# A helical minibinder against a SnoaL-like polyketide cyclase

The starting design is a 70-residue, arginine-rich minibinder that lays two helices against a SnoaL-like polyketide cyclase from Actinomycetes.

Target sequence: MPTPAEARRLVHHFTEAFNTGNLAHLDECIAEDYVQHNPDVPPGRAGLRGTVTRWRSFVTDLRVHADDVIAGEQRVVARLTVTGRQTGPLLGLPVTGRSFSLGIIDIWRIADGRFAEHWDEMDLLGLHRQLGLLPDRPESAR

Starting design: RRRRRRRTRRERRRLARQIYRLLLEYLRLRREMRRAQAQGPPDSEEVVKVRARLQRVKRRLQRRQRELMA

Predicted complex (target, then binder):
């Protein structure tokens, strides 16, 4: 069972990989055979390395902040805020050049002192709206 | 020769409805994917089918969004 300090250390490495581009952080916190349930992220530590690289390439001034870290039985939960300016095809989206603030809940299973399995929920509706990829609203009286 | 024309009010409403429908369907399929992944191995027939549907809807959504940006 992870302690709160261990949970914070693992989440720190996770966010620092995004914030600094130093992928050695992922060696500290991600199992090699990392099981991934987010359909936009390939499996394994290697898949996450690629994802970090793409986000850093497609988002100018990328910042990942852990607002909350919760340790549970064989689980870590983090509430994250991701900010930056979308300057490349992030998630395959058309390039907008717009700034965004994306809320994410990450849930991990812990094994052997590392994140072994990952689920997330992202405020994708909010992201699409902030990037101007949704019309302001459909007219209700059609 | 490329042409740019203003969209009519009707055309804007149609595009807006299409984008909202596709985004909602995309989000629903992401939830369905998580259910499928929880119920079987990652390469199960159900997971493969849901992934294919998810990617198809995602591509259609992005095409409409590119139209919005044009």
């Amino acid at each position: 069972m992870p302690t709160p300090a261990e949970a914070r250390r693992l989440v720190h490495h996770f966010t620092e990989a995004f914030n600094t581009g130093n992928l050695a952080h992922l060696d500290e916190c991600i199992a090699e055979d990392y099981v991934q349930h987010n359909p936009d992220v390939p499996p394994g530590r290697a898949g996450l390395r690629g994802t970090v690289t793409r986000w850093r390439s497609f988002v100018t001034d990328l910042r990942v902040h852990a607002d909350d870290v919760i340790a549970g039985e064989q689980r870590v939960v983090a509430r994250l805020t991701v900010t930056g300016r979308q300057t490349g095809p992030l998630l395959g989206l058309p390039v907008t050049g717009r700034s965004f603030s994306l809320g994410i809940i990450d849930i991990w299973r812990i094994a052997d002192g590392r994140f072994a399995e990952h689920w997330d929920e992202m405020d994708l509706l909010g992201l699409h709206r902030q990037l101007g990829l949704l019309p302001d609203r459909p007219e209700s009286a059609r | 020769r490329r042409r740019r024309r203003r969209r009519t009010r009707r055309e804007r409403r149609r595009l807006a409805r299409q984008i909202y429908r596709l985004l909602l369907e995309y989000l629903r399929l992401r939830r369905e994917m998580r259910r499928a992944q929880a119920q079987g191995p990652p390469d199960s027939e159900e997971v493969v089918k849901v992934r294919a549907r998810l990617q198809r809807v995602k591509r259609r959504l992005q095409r409409r969004q590119r139209e919005l940006m044009a």

Binder helix 1 runs from the target loop around Pro135, past target Leu124 and Leu125, to a partly acidic patch containing Pro39, Asp40 and Glu121. Helix 2 returns alongside it and meets the target loops bearing Pro94 and Leu133. All structures and binding outcomes described here are computed rather than measured. Substitutions always refer to the binder, and each design is made from the running best, initially the starting design.

## Contacts with the target loops

For R9K + Y20F, the predicted result is a loss of binding relative to the running best. Binder Tyr20 lies against target Leu134, Pro135 and Pro138 and hydrogen-bonds to the Pro135 backbone, whereas phenylalanine, lacking the hydroxyl, keeps only Leu134. Binder Lys9 gives up arginine's marginal contact with target Glu139. The larger change is at position 20, but neither substitution is isolated as the cause, and both are dropped.

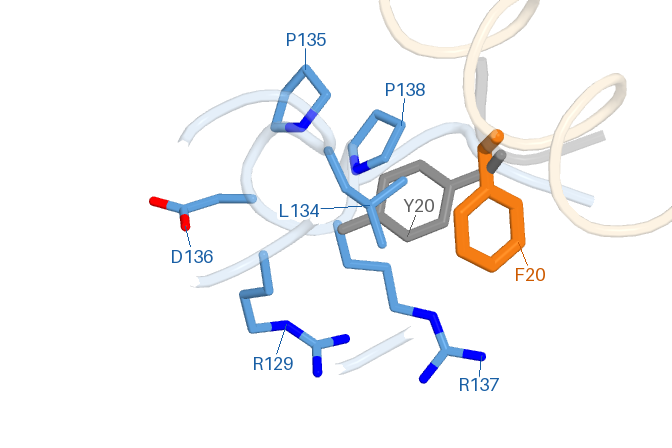
Y20F is shown with the old side chain in gray, the new one in orange and target residues, including Leu134, Pro135 and Pro138, in blue. Dashes in these pictures mark polar contacts in a single prediction; the text follows the consensus of the predictions, so the two can differ.

The interface after Q37D + M69D is predicted to be far less stable. In the running best, binder Gln37 rests on target His37, and binder Met69 on target Thr96 and Leu133. The variant cannot be placed reliably, so its contacts are unknown. Short, charged aspartates may be poor replacements for these packing side chains, although either or both could be responsible.

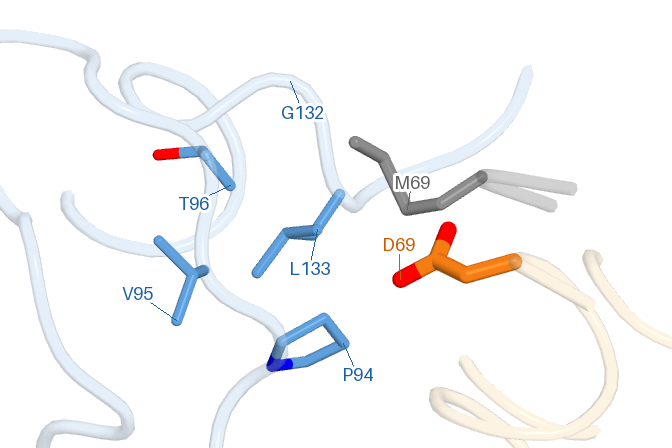
M69D is shown with target Pro94, Thr96 and Leu133.

The binder bearing Q65K is expected to engage the target far less tightly than the running best does. Binder Gln65 sits against target Pro94 and Leu133 and hydrogen-bonds to His128 and the Leu133 backbone. With lysine, no dependable binding mode emerges. A likely reason is that this partly nonpolar site accommodates a neutral hydrogen-bonding group more readily than a positive charge.

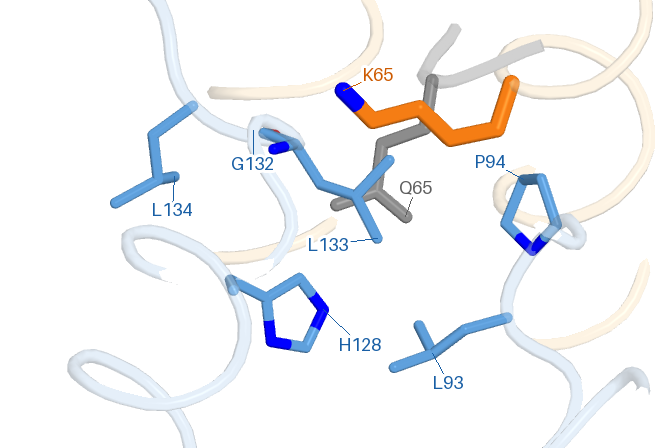
Q65K is shown with target Pro94, His128 and Leu133.

With R9N, the modelled interaction is essentially undisturbed. Binder Arg9 only grazes target Glu139, and asparagine makes no lasting contact, suggesting that the position contributes little. The starting design remains the running best.

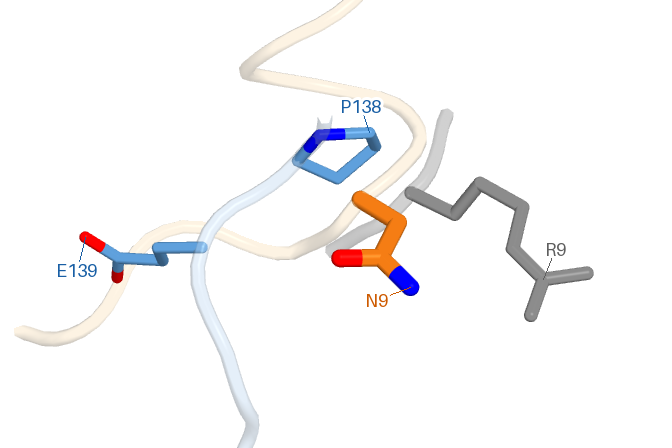
R9N is shown with target Pro138 and Glu139.

## The acidic strand

For R34K, the computed result is a gain in binding over the running best. Binder Arg34 forms a salt bridge with target Glu121. Lysine keeps it, adds a salt bridge and a backbone hydrogen bond to target Asp120, and leans on Pro39. Its compact charged tip appears to fit this patch better, outweighing the lost contact between binder Gln37 and target His37. R34K is carried forward.

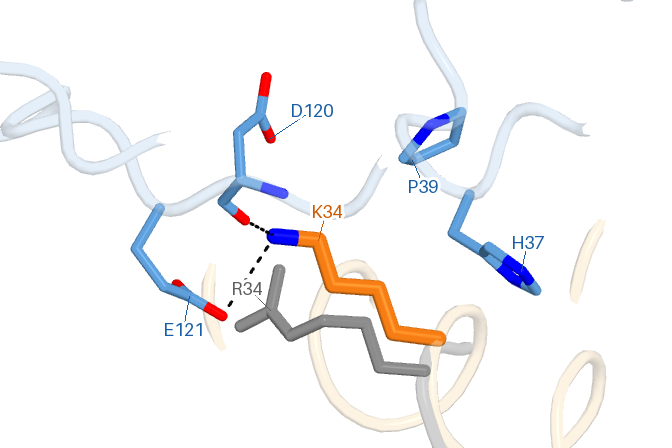
R34K is shown with target Pro39, Asp120 and Glu121.

After R31V, the predicted interface is far less stable, and arginine stays. Binder Arg31 only brushes target Glu121, and valine has no persistent contact, so the contacts do not explain so large a loss. Reduced long-range attraction or valine's low helix propensity might contribute.

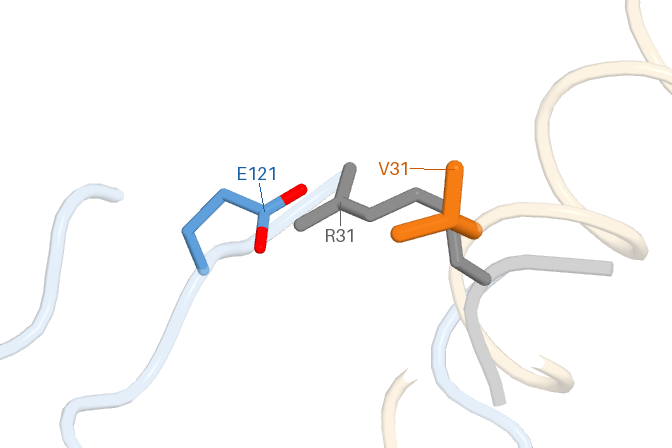
R31V is shown with target Glu121.

The binder bearing K34E is predicted to engage the target less tightly. Glutamate touches target Trp119 but loses lysine's bonds to Asp120 and Glu121 and brings a negative charge close to the latter. Charge reversal probably explains the loss, which a new contact between binder Leu23 and target Leu125 does not offset. Binder Lys34 is retained.

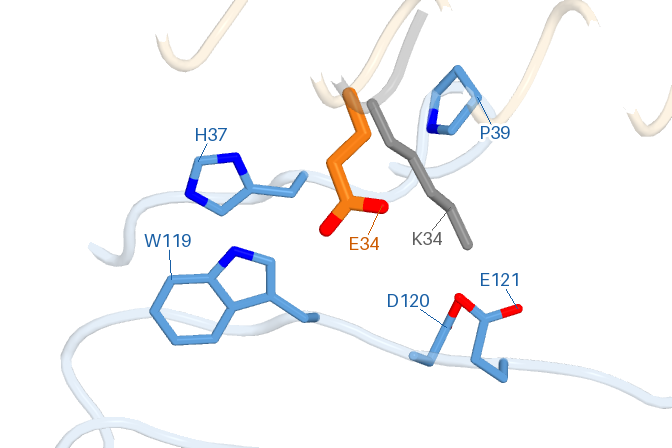
K34E is shown with target Trp119, Asp120 and Glu121.

## The target helix and the loop beyond it

L23F reinforces the predicted interaction. In the running best, binder Leu23 contacts target His128 and Leu134. Phenylalanine keeps both and also reaches Leu124 and Leu125, so the larger ring seems to cover this hydrophobic surface more fully. L23F joins R34K in the running best.

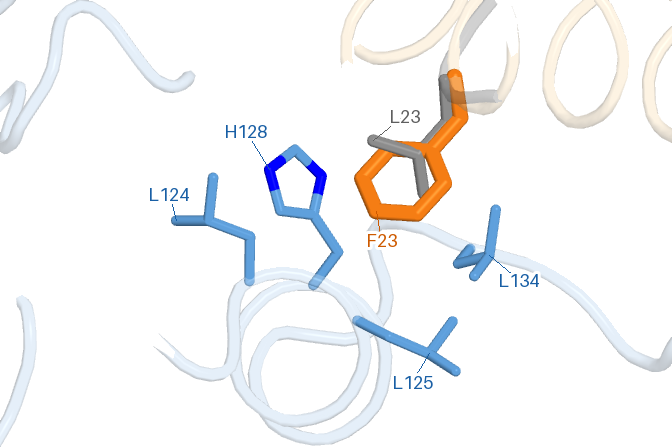
L23F is shown with target Leu124, Leu125, His128 and Leu134.

For Y20I, computed binding is roughly at parity with the running best. Binder Tyr20 here spans target Leu134 to Pro138 and hydrogen-bonds to Arg129 and the Pro135 backbone, while isoleucine touches only Pro135. Binder Arg17, Phe23 and Leu68 also lose packing, and binder Lys58 gains a hydrogen bond to the target Leu91 backbone. The contacts do not readily explain the parity, which suggests that tyrosine's hydrogen bonds are dispensable in this setting. Y20I is not adopted.

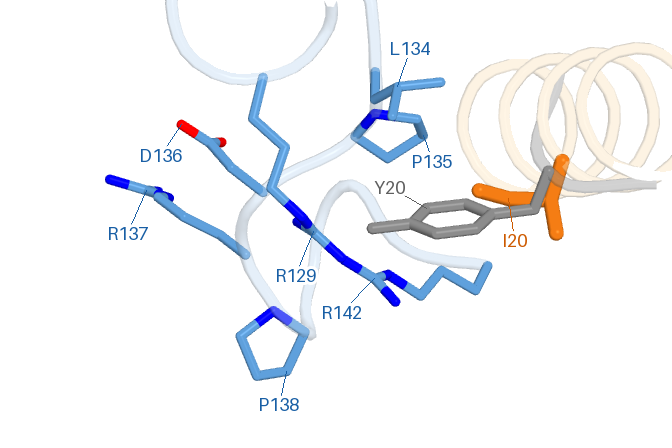
Y20I is shown with target Arg129 and Leu134 through Pro138.

## Around target Pro39 and Pro94

The modelled interface after R30W is less stable, and the substitution is dropped. Binder Arg30 lies across target Pro39 and Leu124 and forms a salt bridge with Asp40. Tryptophan instead contacts target Asn38, Pro39 and Met122. The new packing apparently cannot replace the charge pair and the Leu124 contact.

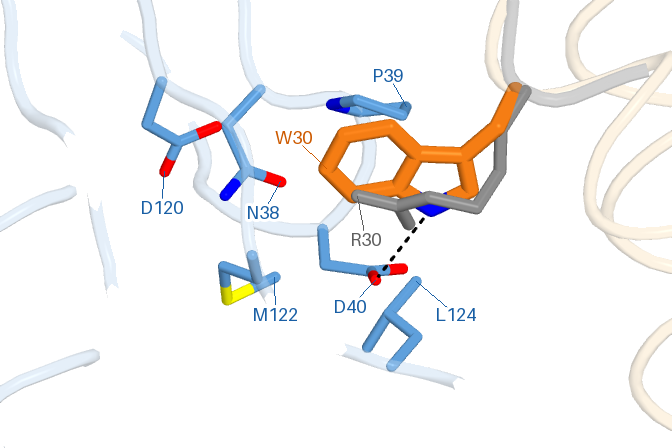
R30W is shown with target Asn38, Pro39, Asp40, Met122 and Leu124.

The binder bearing Q65Y is expected to engage the target about as tightly as the running best does. Tyrosine preserves glutamine's contacts with target Pro94 and Leu133 and its hydrogen bond to His128, and adds packing against Leu93 and His128. This may balance the lost bond to the Leu133 backbone and the contacts given up by binder Gln62, Arg66 and Leu68. Glutamine stays.

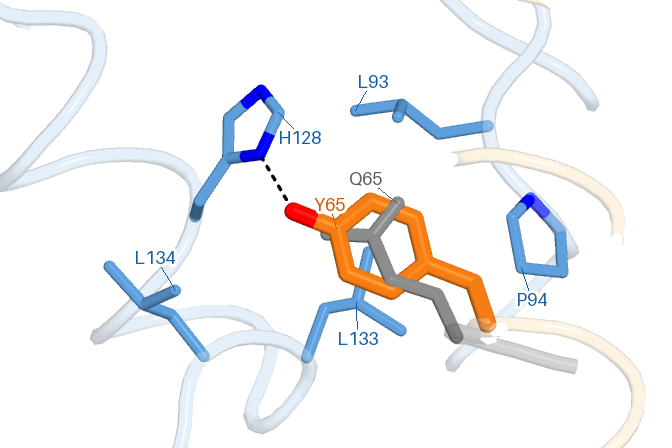
Q65Y is shown with target Leu93, Pro94, His128 and Leu133.

M33V leaves the predicted interaction largely undisturbed and is not kept. Binder Met33 rests on target Pro39, which the shorter valine scarcely reaches, so this contact appears to be of minor importance.

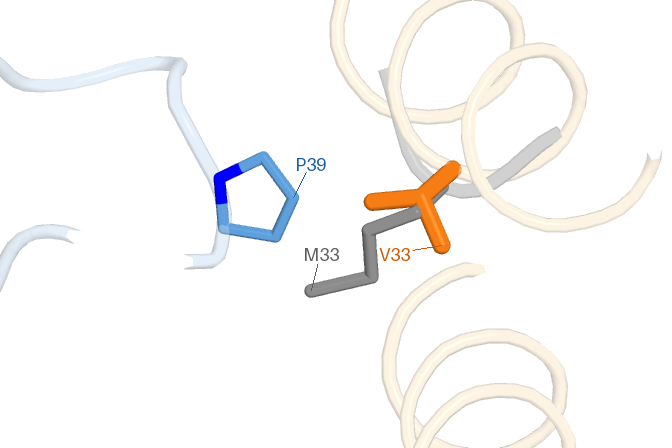
M33V is shown with target Pro39.

## The Pro135 loop and neighbouring target surfaces

For Y20W + Q62A, the predicted result is a gain in binding. Binder Trp20 keeps tyrosine's contacts with target Leu134, Arg137 and Pro138 and the hydrogen bond to the Pro135 backbone, but loses the Arg129 bond and packing with Pro135 and Asp136. Binder Ala62 trades glutamine's backbone bonds to target Leu91 and Gly92 for contact with Pro94. Elsewhere, binder Ala16 reaches target Pro138 and binder Tyr26 reaches target Leu124, while binder Leu68 leaves target Pro135. Better nonpolar fit may underlie the gain, but neither substitution can be credited alone. Both are carried forward.

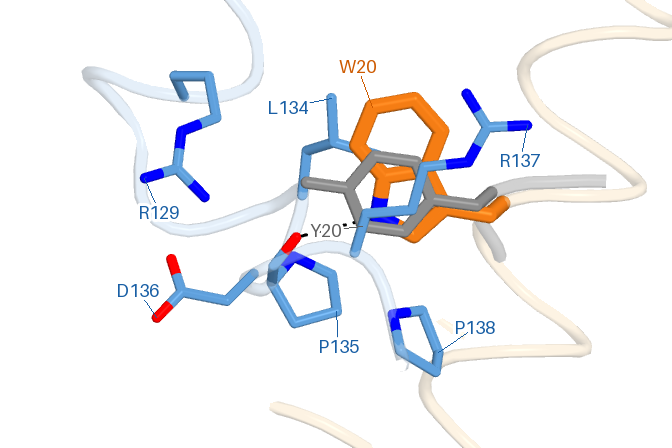
Y20W is shown with target Leu134, Pro135, Arg137 and Pro138.

After A16I, the computed interface is about as stable as before. Isoleucine touches target Pro135 and Pro138, just as alanine does. Binder Arg13 gains a contact, Ile19 and Trp20 lose packing, and Leu68 switches partners, suggesting that the extra bulk merely redistributes contacts. Alanine is retained.

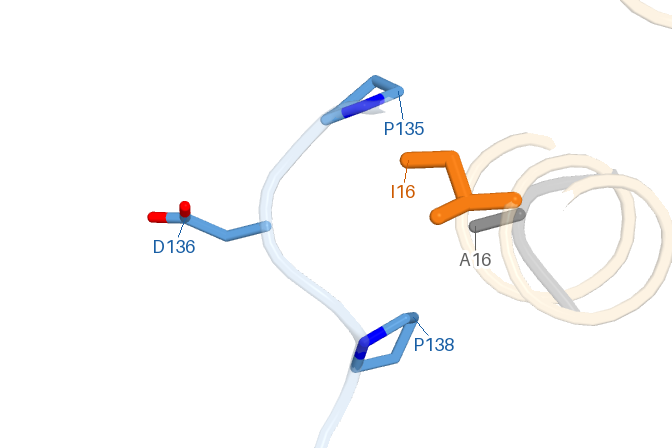
A16I is shown with target Pro135, Asp136 and Pro138.

The binder bearing M69H is predicted to hold the target about as tightly as the running best does. Binder Met69 contacts target Pro94, Thr96 and Leu133, whereas histidine lies against Gly132 and hydrogen-bonds to its backbone. The two arrangements seem comparable, and methionine stays.

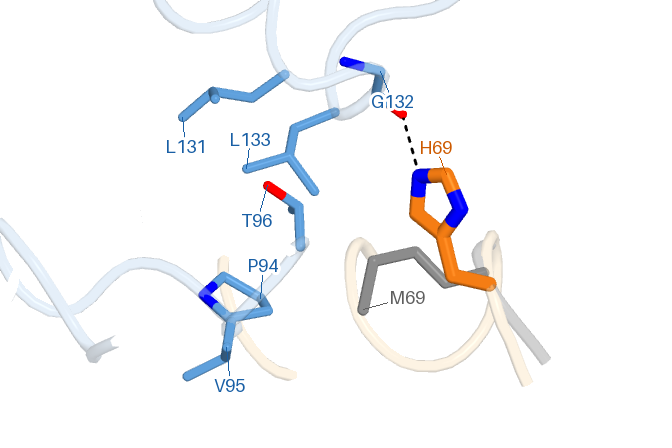
M69H is shown with target Pro94, Thr96, Gly132 and Leu133.

With F23H + K34Y, the modelled interaction is undermined. Binder His23, more polar than phenylalanine, loses target Leu124. Binder Tyr34 keeps the backbone bond to target Asp120, but exchanges Pro39 and the Glu121 salt bridge for packing against His37 and Trp119. Binder Ala62 leaves target Pro94, and new contacts from binder Arg17, Arg30 and Gln37 do not compensate. Either substitution could account for the loss, and neither is kept.

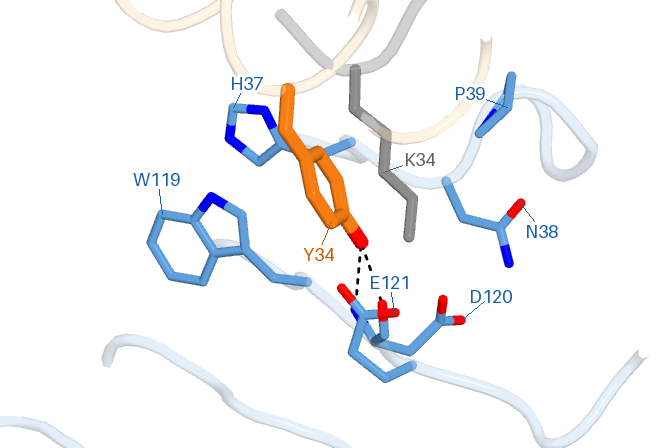
K34Y is shown with target His37, Pro39, Trp119, Asp120 and Glu121.

## The whole interface

The best design overall carries Y20W + L23F + R34K + Q62A. Its interface is modelled with confidence, and it is predicted to bind far better than the starting design.

Final design: RRRRRRRTRRERRRLARQIWRLFLEYLRLRREMKRAQAQGPPDSEEVVKVRARLQRVKRRLARRQRELMA

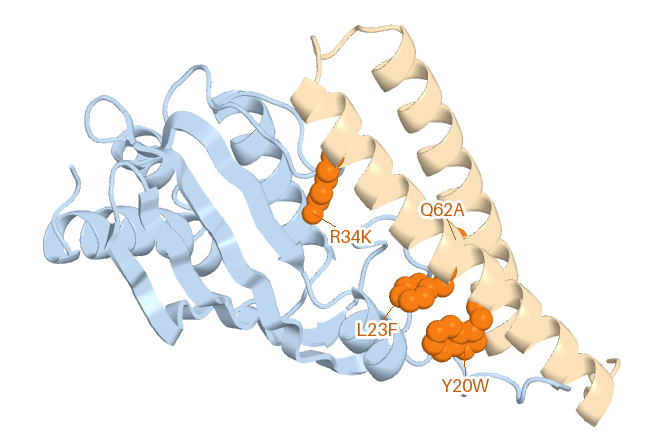
The final complex is shown with the target in pale blue, the binder in pale orange and the side chains that differ from the start as orange spheres.

The predictions favor a binder that combines hydrophobic coverage with well-placed positive charge. On helix 1, they favor phenylalanine at position 23 against target Leu124, Leu125, His128 and Leu134, arginine at 30 for target Asp40, and lysine at 34 for target Asp120 and Glu121. Binder Arg31 is also worth keeping despite its sparse contacts. Tryptophan at 20, along the target Pro135 loop, is favored together with alanine at 62. On helix 2, position 65 appears to need a neutral side chain that hydrogen-bonds to target His128, either glutamine or tyrosine. Binder positions 9, 16, 33 and 69 tolerate the single substitutions tried.

The predictions argue against glutamate at 34, tryptophan at 30 and especially valine at 31 or lysine at 65. They also disfavor R9K + Y20F, F23H + K34Y and, strongly, Q37D + M69D, each judged only as a pair.